# Minibinder designs against a surface-adhesin protein E-like domain

The target was a surface-adhesin protein E-like domain-containing protein from Flavobacteriaceae.

Target sequence: MKYLIILFFAFYLNANSQTSDWKLLNENEEYKLFTRDHSDKAAWYKIEYKKIKVNETIFGNKQKIKKILILHKFDCENKMIGTLAEISYDENGDTIDSNDYGKYADLENVIPDSLGEMILFKFCN

Starting binder sequence: ERIEVRLRFRKLTVRIKARDGRFFLYFTLDDDRLVLMVEITPDDLRSPESIQRLADRIYDQYPPFFSPSHMRLLLRILNELRREVRRRQ

A model of the two together, with the target as the first chain:
């Protein structure tokens, strides 16, 4: 009995933390964009498409993308952004593609009037 | 089984070719100069971690030909190759 109580409490805490961490940043006719904290210089971003986005692989296979998670890192002083990881999902929640860029997540200048510029501005301010 | 893919980025062209059950990466500069050929072994494609180790080996042993942006493209190509190979099995 005591071990069941401990397991239930741990599950309850994890579920609440995970649910409350995503924050809506922006929404347009194509998608909703959410963010979630990661570290003082990096954050998660979630793009949820309102309609399935079709992409084609380098081998010519069609991919039906519903959601993308992106881990970005930032240099607020120099206005630079980098991509640490990118994961895409279909409408069933199955992973389509997953890339961990590791040490190759080089910082680059944000492009004016881009999604990256808006994300950088909101993260740094 | 034959897999031939060609991608270009910043004057570097990457080709994946399969020959006699073996996979090869060909890197050419300015569309005609072969600067590197690397065999991709079955062990290299076993997991995302093994793909990362292959990419790191290429990056560390062959400067100055590769930038981080080249390596991000290479990682995407290698992960797509792994998934395609598994899909065809």
């Amino acid at each position: 009995m005591k071990y069941l109580i401990i397991l239930f409490f741990a599950f309850y805490l994890n579920a609440n933390s995970q649910t409350s961490d995503w924050k809506l940043l922006n929404e347009n006719e194509e998608y909703k964009l959410f963010t979630r904290d990661h570290s003082d210089k990096a954050a998660w971003y979630k793009i949820e498409y309102k309609k399935i986005k079709v992409n084609e692989t380098i081998f010519g296979n069609k991919q039906k993308i519903k959601k993308i998670l992106i881990l970005h890192k930032f240099d607020c002083e120099n206005k630079m952004i980098g991509t640490l990881a990118e994961i895409s999902y279909d409408e069933n929640g199955d992973t389509i593609d997953s890339n961990d860029y590791g040490k190759y997540a080089d910082l680059e200048n944000v492009i004016p009037d881009s999604l990256g510029e808006m994300i950088l501005f909101k993260f740094c301010n | 089984e034959r897999i031939e893919v060609r991608l270009r980025f910043r004057k570097l062209t990457v080709r994946i070719k399969a020959r006699d059950g073996r996979f090869f990466l060909y890197f050419t500069l300015d569309d005609d100069r072969l600067v590197l050929m690397v065999e991709i072994t079955p062990d290299d494609l076993r997991s995302p971690e093994s793909i990362q180790r292959l990419a790191d080996r290429i990056y560390d042993q062959y400067p100055p030909f590769f930038s981080p942006s080249h390596m991000r493209l290479l990682l995407r190509i290698l992960n797509e190759l792994r998934r395609e190979v598994r899909r065809r099995q």

All structures and changes in binding reported here were predicted by computation, and none was measured.

## Design 1: R76->L and E84->W

The variant with R76->L and E84->W was predicted to bind far worse than the starting binder, which remained the template. In the binder's third helix, R76 had hydrogen-bonded to target Y101, while E84 had rested against target F59 and hydrogen-bonded to N61. Hydrophobic side chains replaced both polar ones, and no reliable complex emerged to show which mattered.

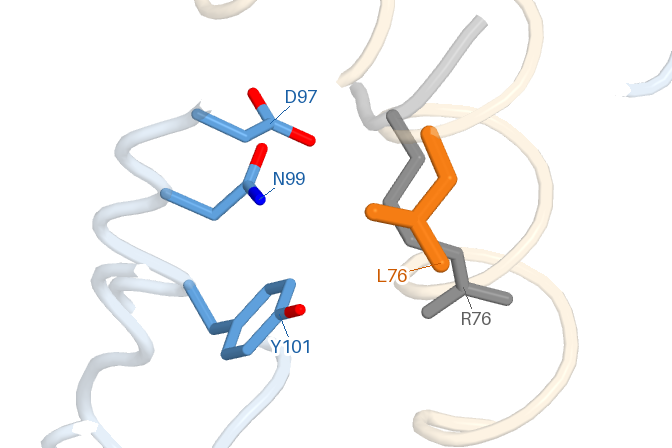
R76->L near target D97, N99 and Y101, with the old side chain gray, the new one orange and target residues blue. Only one of the repeated predictions is pictured each time, with dashes for its possible hydrogen bonds; the discussion ignores those that don't recur across predictions.

## Design 2: Q52->N and R83->Q

The sequence containing Q52->N and R83->Q bound more tightly in the prediction and became the template. In helix 3, Q83 traded arginine's salt bridge with target D97 for a neutral hydrogen bond. In helix 2, N52 only grazed target D100, much as Q52 had. Binder R72 also gained a salt bridge to target D106. The benefit could not be assigned to either replacement.

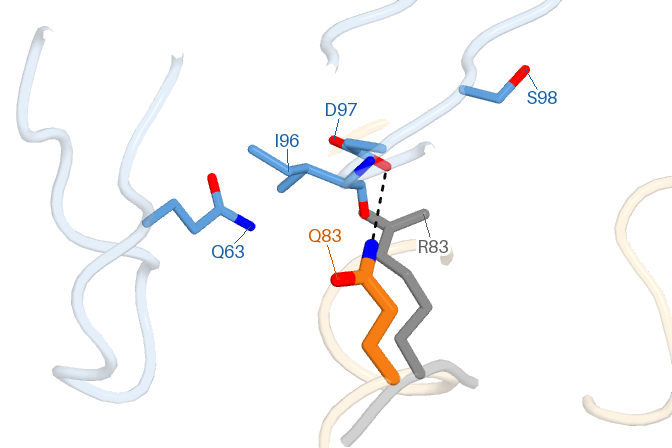
R83->Q beside target Q63, I96, D97 and S98.

## Design 3: P48->V

Upon P48->V, the complex was predicted to form about as readily, and the template was kept. P48, in helix 2, had made no lasting contact, whereas valine reached target S98. Binder R72 meanwhile lost its salt bridge to target D106. These changes were either minor or offset each other.

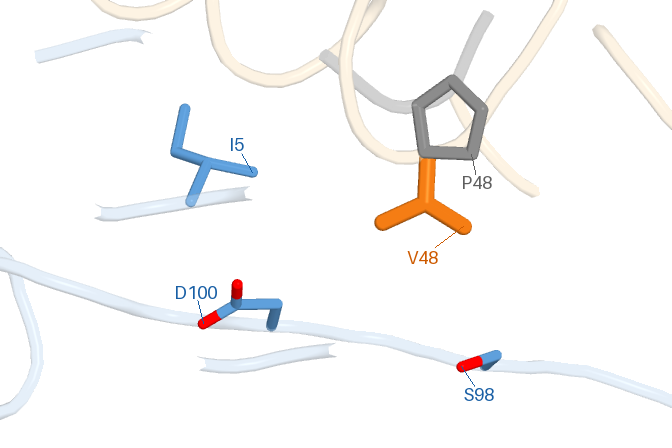
P48->V with target S98 and D100.

## Design 4: R72->I and L81->Y

Together, R72->I and L81->Y lowered predicted affinity and were dropped. In helix 3, I72 still lay against target Y101 and Y104, but could not reproduce arginine's hydrogen bond to the Y104 backbone or its salt bridges to D106 and E108. Y81 touched target F59 as leucine had, while binder V5 lost target I58 and F59. Removing a positive charge from an acidic patch was a plausible cause, though it was not isolated.

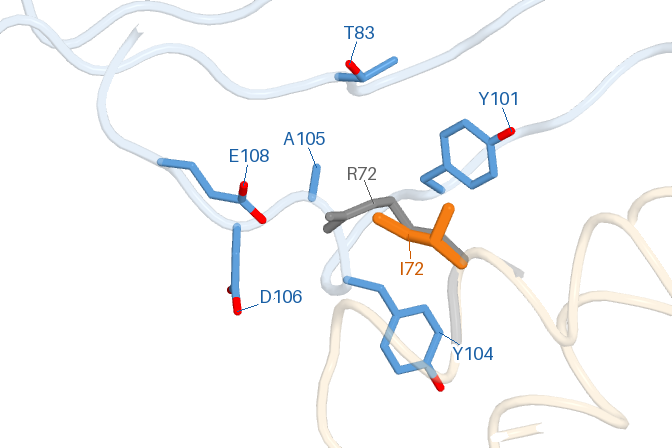
R72->I among target Y101, Y104, D106 and E108.

## Design 5: R76->L

Taken on its own, R76->L appeared to disfavor binding in the model, so arginine stayed. In this template, R76 lay along target Y101, hydrogen-bonded to it and formed a salt bridge with E86. Leucine, shorter and nonpolar, only brushed N99, and the link from binder R72 to target D106 also disappeared. The site seemed to need arginine's reach and polar tip.

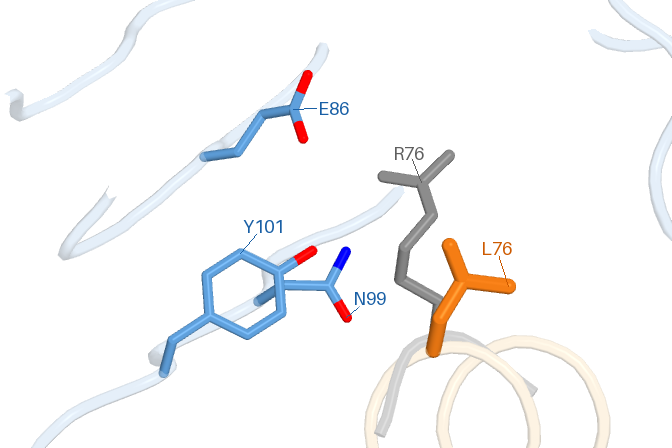
R76->L near target E86, N99 and Y101.

## Design 6: R76->F

The prediction suggested that the R76->F variant may well bind less tightly than the template, and it was set aside. An aromatic ring might have stacked with target Y101, but F76 made only glancing contact with I58, D97 and N99. As with leucine, the bonds to target E86 and Y101 were gone, suggesting that hydrophobic bulk could not stand in for them.

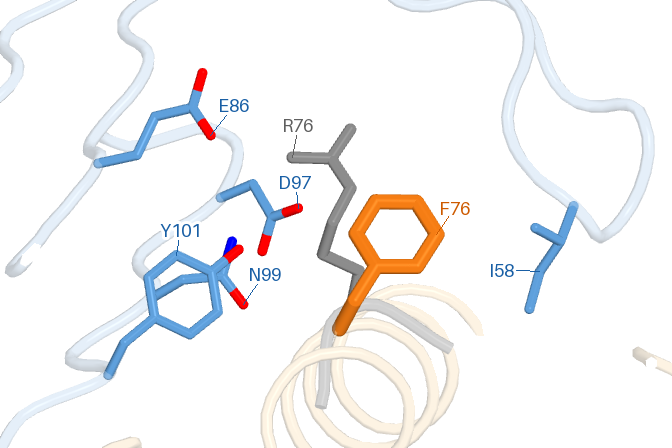
R76->F with target I58, E86, D97, N99 and Y101.

## Design 7: P68->N and I77->T

The variant with P68->N and I77->T was predicted to bind about as well as the template and was not adopted. In helix 3, N68 preserved proline's contacts with target Y104 and D106 and added a hydrogen bond to D106. The smaller T77 still touched target I58. Binder D60 lost its salt bridge to target K103, possibly cancelling a small gain.

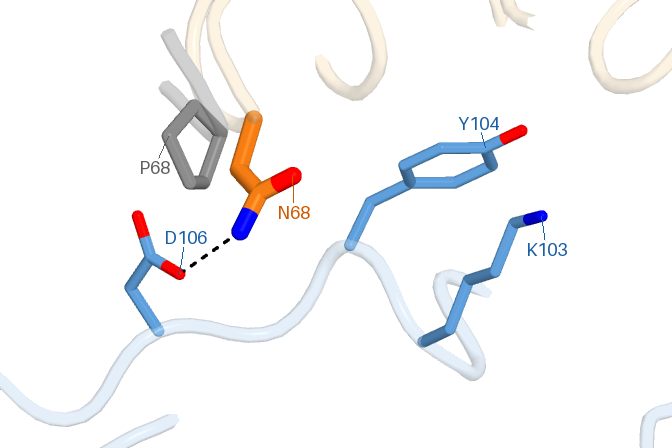
P68->N beside target K103, Y104 and D106.

## Design 8: D56->V and Q83->R

The sequence containing D56->V and Q83->R was computed to bind far more loosely and was discarded. It gave no trustworthy bound structure. Valine could not supply the side-chain hydrogen bond from D56, in helix 2, to target Y104. Because the starting binder had docked with R83, suspicion fell more on D56->V, although that replacement was not tested alone.

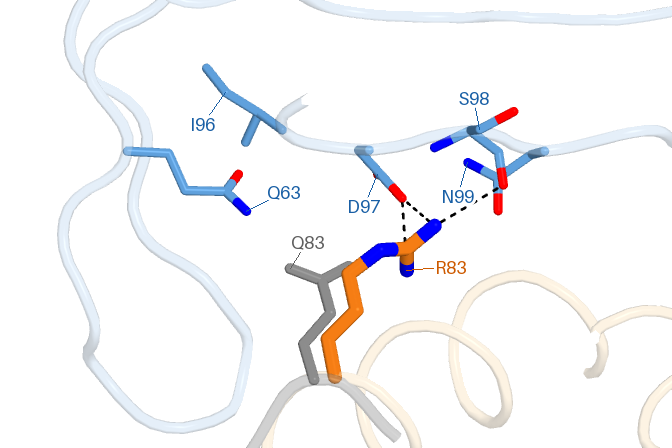
Q83->R near target Q63, D97 and N99.

## Design 9: N79->S and L81->I

Upon N79->S and L81->I, the modelled complex formed more readily, and this design became the template. In helix 3, N79 had hydrogen-bonded to target N99, whereas the shorter serine bonded to D97. I81 kept leucine's contact with target F59. Around target I58 and F59, binder I3 and F23 gained contacts while V5 and I77 lost them. Either the new polar partner or the rearranged hydrophobic cluster could have helped.

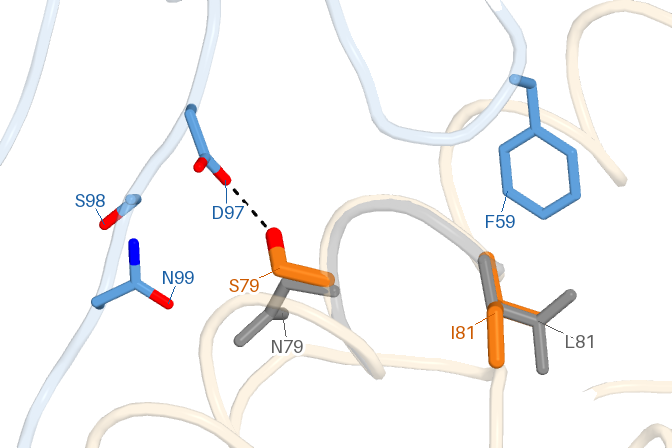
N79->S and L81->I with target F59, D97 and N99.

## Design 10: M71->E and R72->L

Combining M71->E and R72->L sharply lowered predicted affinity, and neither was kept. No dependable binding arrangement was found. Both helix 3 residues had lain against target Y104, and R72 had also paired with D106 and E108. Adding a negative charge while removing a positive one probably suited this acidic loop poorly, in keeping with the earlier decline when R72 was replaced.

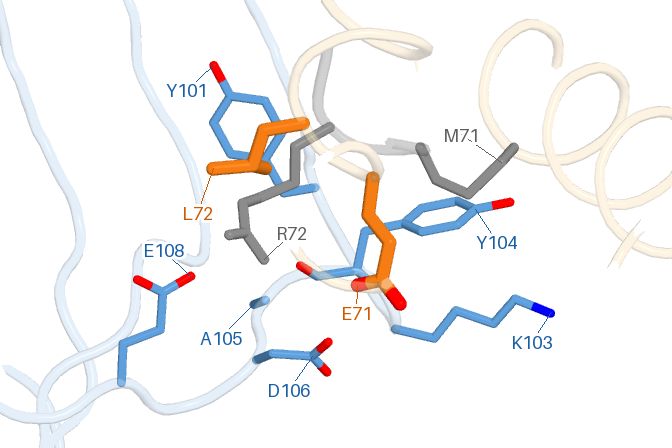
M71->E and R72->L near target Y101, Y104, D106 and E108.

## Design 11: F23->I and R87->W

Taken as a pair, F23->I and R87->W appeared binding-neutral in the model, leaving the template unchanged. In strand 3, I23 lost phenylalanine's contact with target F59, and in helix 3, W87 lost arginine's faint touch on N61. Binder V5 and L7 engaged target F59 and I58, respectively, and binder R10 formed a salt bridge with target E108, perhaps compensating.

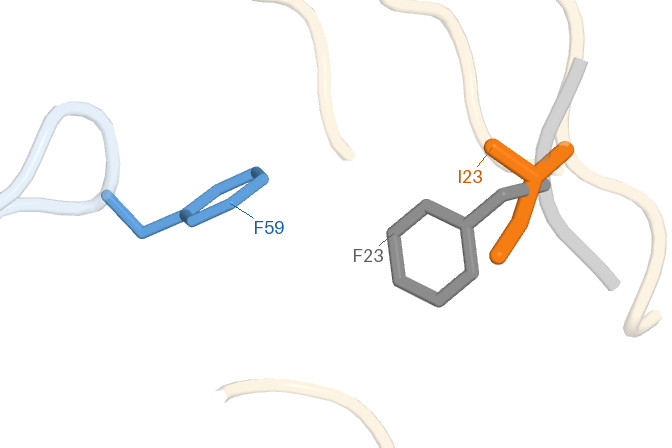
F23->I beside target F59.

## Design 12: I77->W and E84->Y

By prediction, the variant with I77->W and E84->Y may well bind far less tightly than the template, so it was dropped. W77 made fuller contact with target I58 than isoleucine had. Y84 stayed against target F59 but lost the hydrogen bond to N61, and binder R72 parted from target D106. The missing bonds, or crowding by the large rings, may have outweighed the added hydrophobic contact.

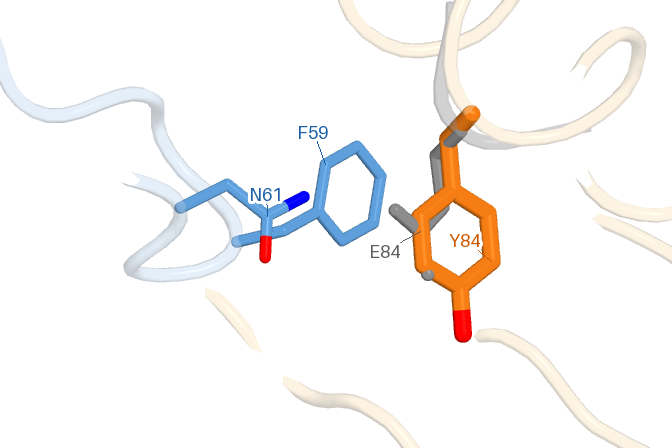
E84->Y beside target F59 and N61.

## Design 13: P68->N

The P68->N variant was predicted to bind about as well as the template, and proline was retained. Asparagine again touched target Y104 and D106 and hydrogen-bonded to D106, this time with no contact lost elsewhere. The extra bond brought no evident benefit, perhaps because it merely replaced bonds to water.

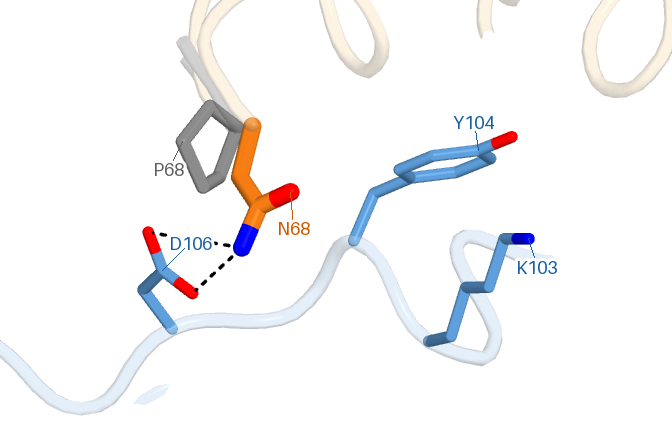
P68->N with target K103, Y104 and D106.

## Design 14: R2->N and I3->V

The sequence containing R2->N and I3->V bound with essentially unchanged tightness in the prediction and was not carried forward. Both positions lay in strand 1, where neither R2 nor N2 engaged the target. The shorter V3 kept target F59 but no longer reached I58, a contact that seemed dispensable.

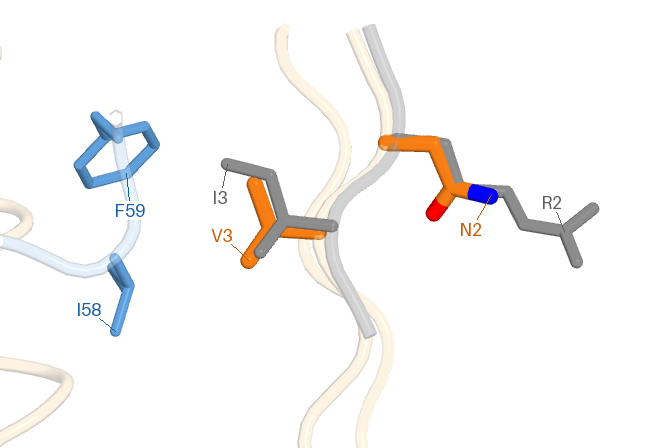
R2->N and I3->V near target I58 and F59.

## Design 15: L75->V and E84->D

Upon L75->V and E84->D, the complex was predicted to form far less readily, and the template stood. In helix 3, V75 retained target Y101 and Y104 and also touched N99. D84 kept glutamate's charge and its contact with target F59, but was apparently too short to bond to N61. Binder R72 lost target D106, and new backbone hydrogen bonds from binder A55 and D56 to target Y104 did not rescue the design.

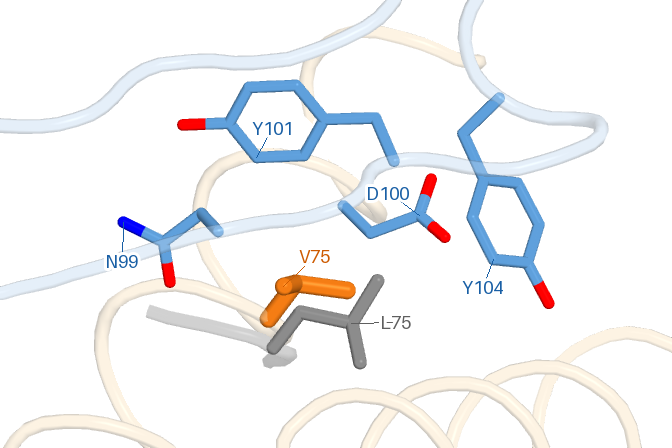
L75->V among target N99, Y101 and Y104.

## Design 16: N52->E and E84->D

Introducing N52->E with E84->D greatly reduced computed affinity, and both were discarded. In this template, N52 hydrogen-bonded to the backbone of target D100; glutamate gave that up and set a negative charge beside the aspartate. D84 again missed target N61, while binder R72 and Q83 lost their bonds to target D106 and Q63, respectively. Charge repulsion and the shortened side chain were both credible causes.

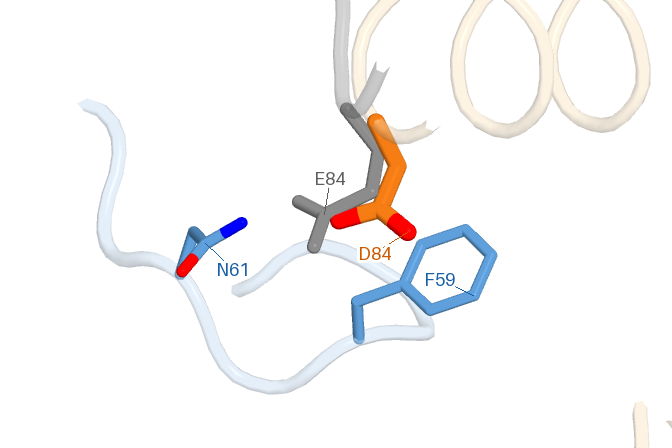
E84->D beside target F59 and N61.

## Design 17: V5->I

Taken on its own, V5->I appeared to favor binding in the prediction, and it entered the template. In strand 1, V5 had only skimmed target I58. Isoleucine, larger by one carbon and equally suited to a strand, settled against both I58 and F59 as binder I3 withdrew from them. A closer hydrophobic fit probably helped. Binder R10 also gained a salt bridge to target E108, though that had appeared in design 11 without a net gain.

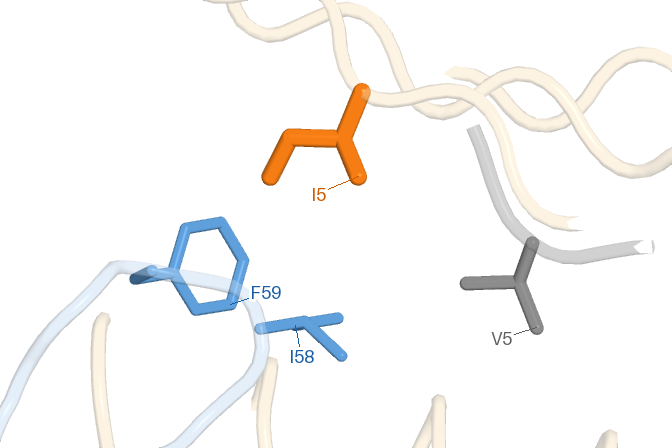
V5->I against target I58 and F59, with the old binder superimposed on the new pose.

## Design 18: I3->V and L75->I

The model indicated that the variant with I3->V and L75->I may well bind less tightly than the template, and it was not kept. V3 picked up target F59, and I75 touched target Y101 and Y104 as leucine had. However, binder R10 lost target E108, and binder Y59 and D60 lost target K103. Since I3->V had been tolerated in design 14, branching near the helix backbone at position 75 was the likelier, though unproven, cause.

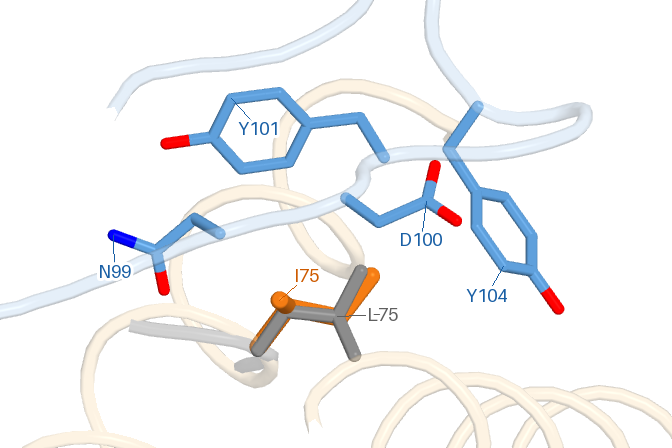
L75->I among target N99, Y101 and Y104.

## The best design and what the target wants

Design 17 was the best overall, carrying V5->I, Q52->N, N79->S, L81->I and R83->Q. It was predicted to bind far better than the starting binder, with a confidently modelled interface.

Final binder sequence: ERIEIRLRFRKLTVRIKARDGRFFLYFTLDDDRLVLMVEITPDDLRSPESINRLADRIYDQYPPFFSPSHMRLLLRILSEIRQEVRRRQ

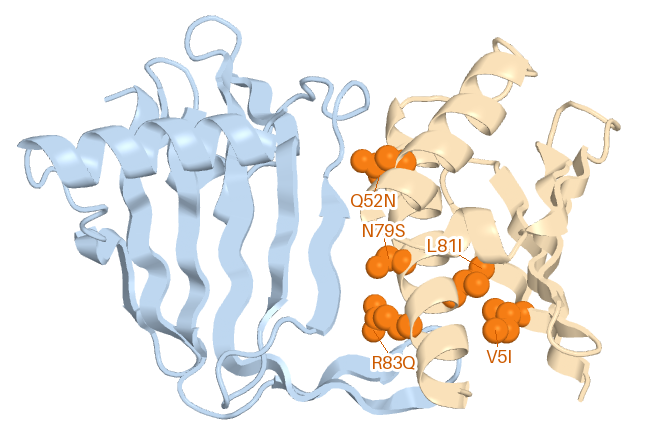
The whole final complex, with the target pale blue, the binder pale orange and side chains that differ from the start as orange spheres.

The predictions favored an interface carried mainly by binder helix 3, supported by helix 2 and the strands. Target I58 and F59 suited moderately sized hydrophobic side chains, notably binder I5 alongside I81. Target Y104 was surrounded by binder Y59, M71 and L75, with a hydrogen bond from D56. Nearby, the predictions favored long, positive side chains: R72 for target D106 and E108, and R76 for target Y101.

Neutral hydrogen-bonding residues suited the region around target D97 and D100, where binder S79 and Q83 met the former and N52 met the backbone of the latter. Binder E84 seemed to need both its length and its polar tip to reach target N61. Every design that replaced it fared far worse, although each carried another replacement.

The predictions argued most directly against hydrophobic residues at binder position 76. From paired replacements, they also cautioned against removing R72, D56 or E84, placing acids at 52 or 71, and putting valine or isoleucine at 75. Binder positions 2, 3, 23, 48, 68 and 87 tolerated the replacements tried in at least one design, but extra contacts alone did not reliably improve predicted binding.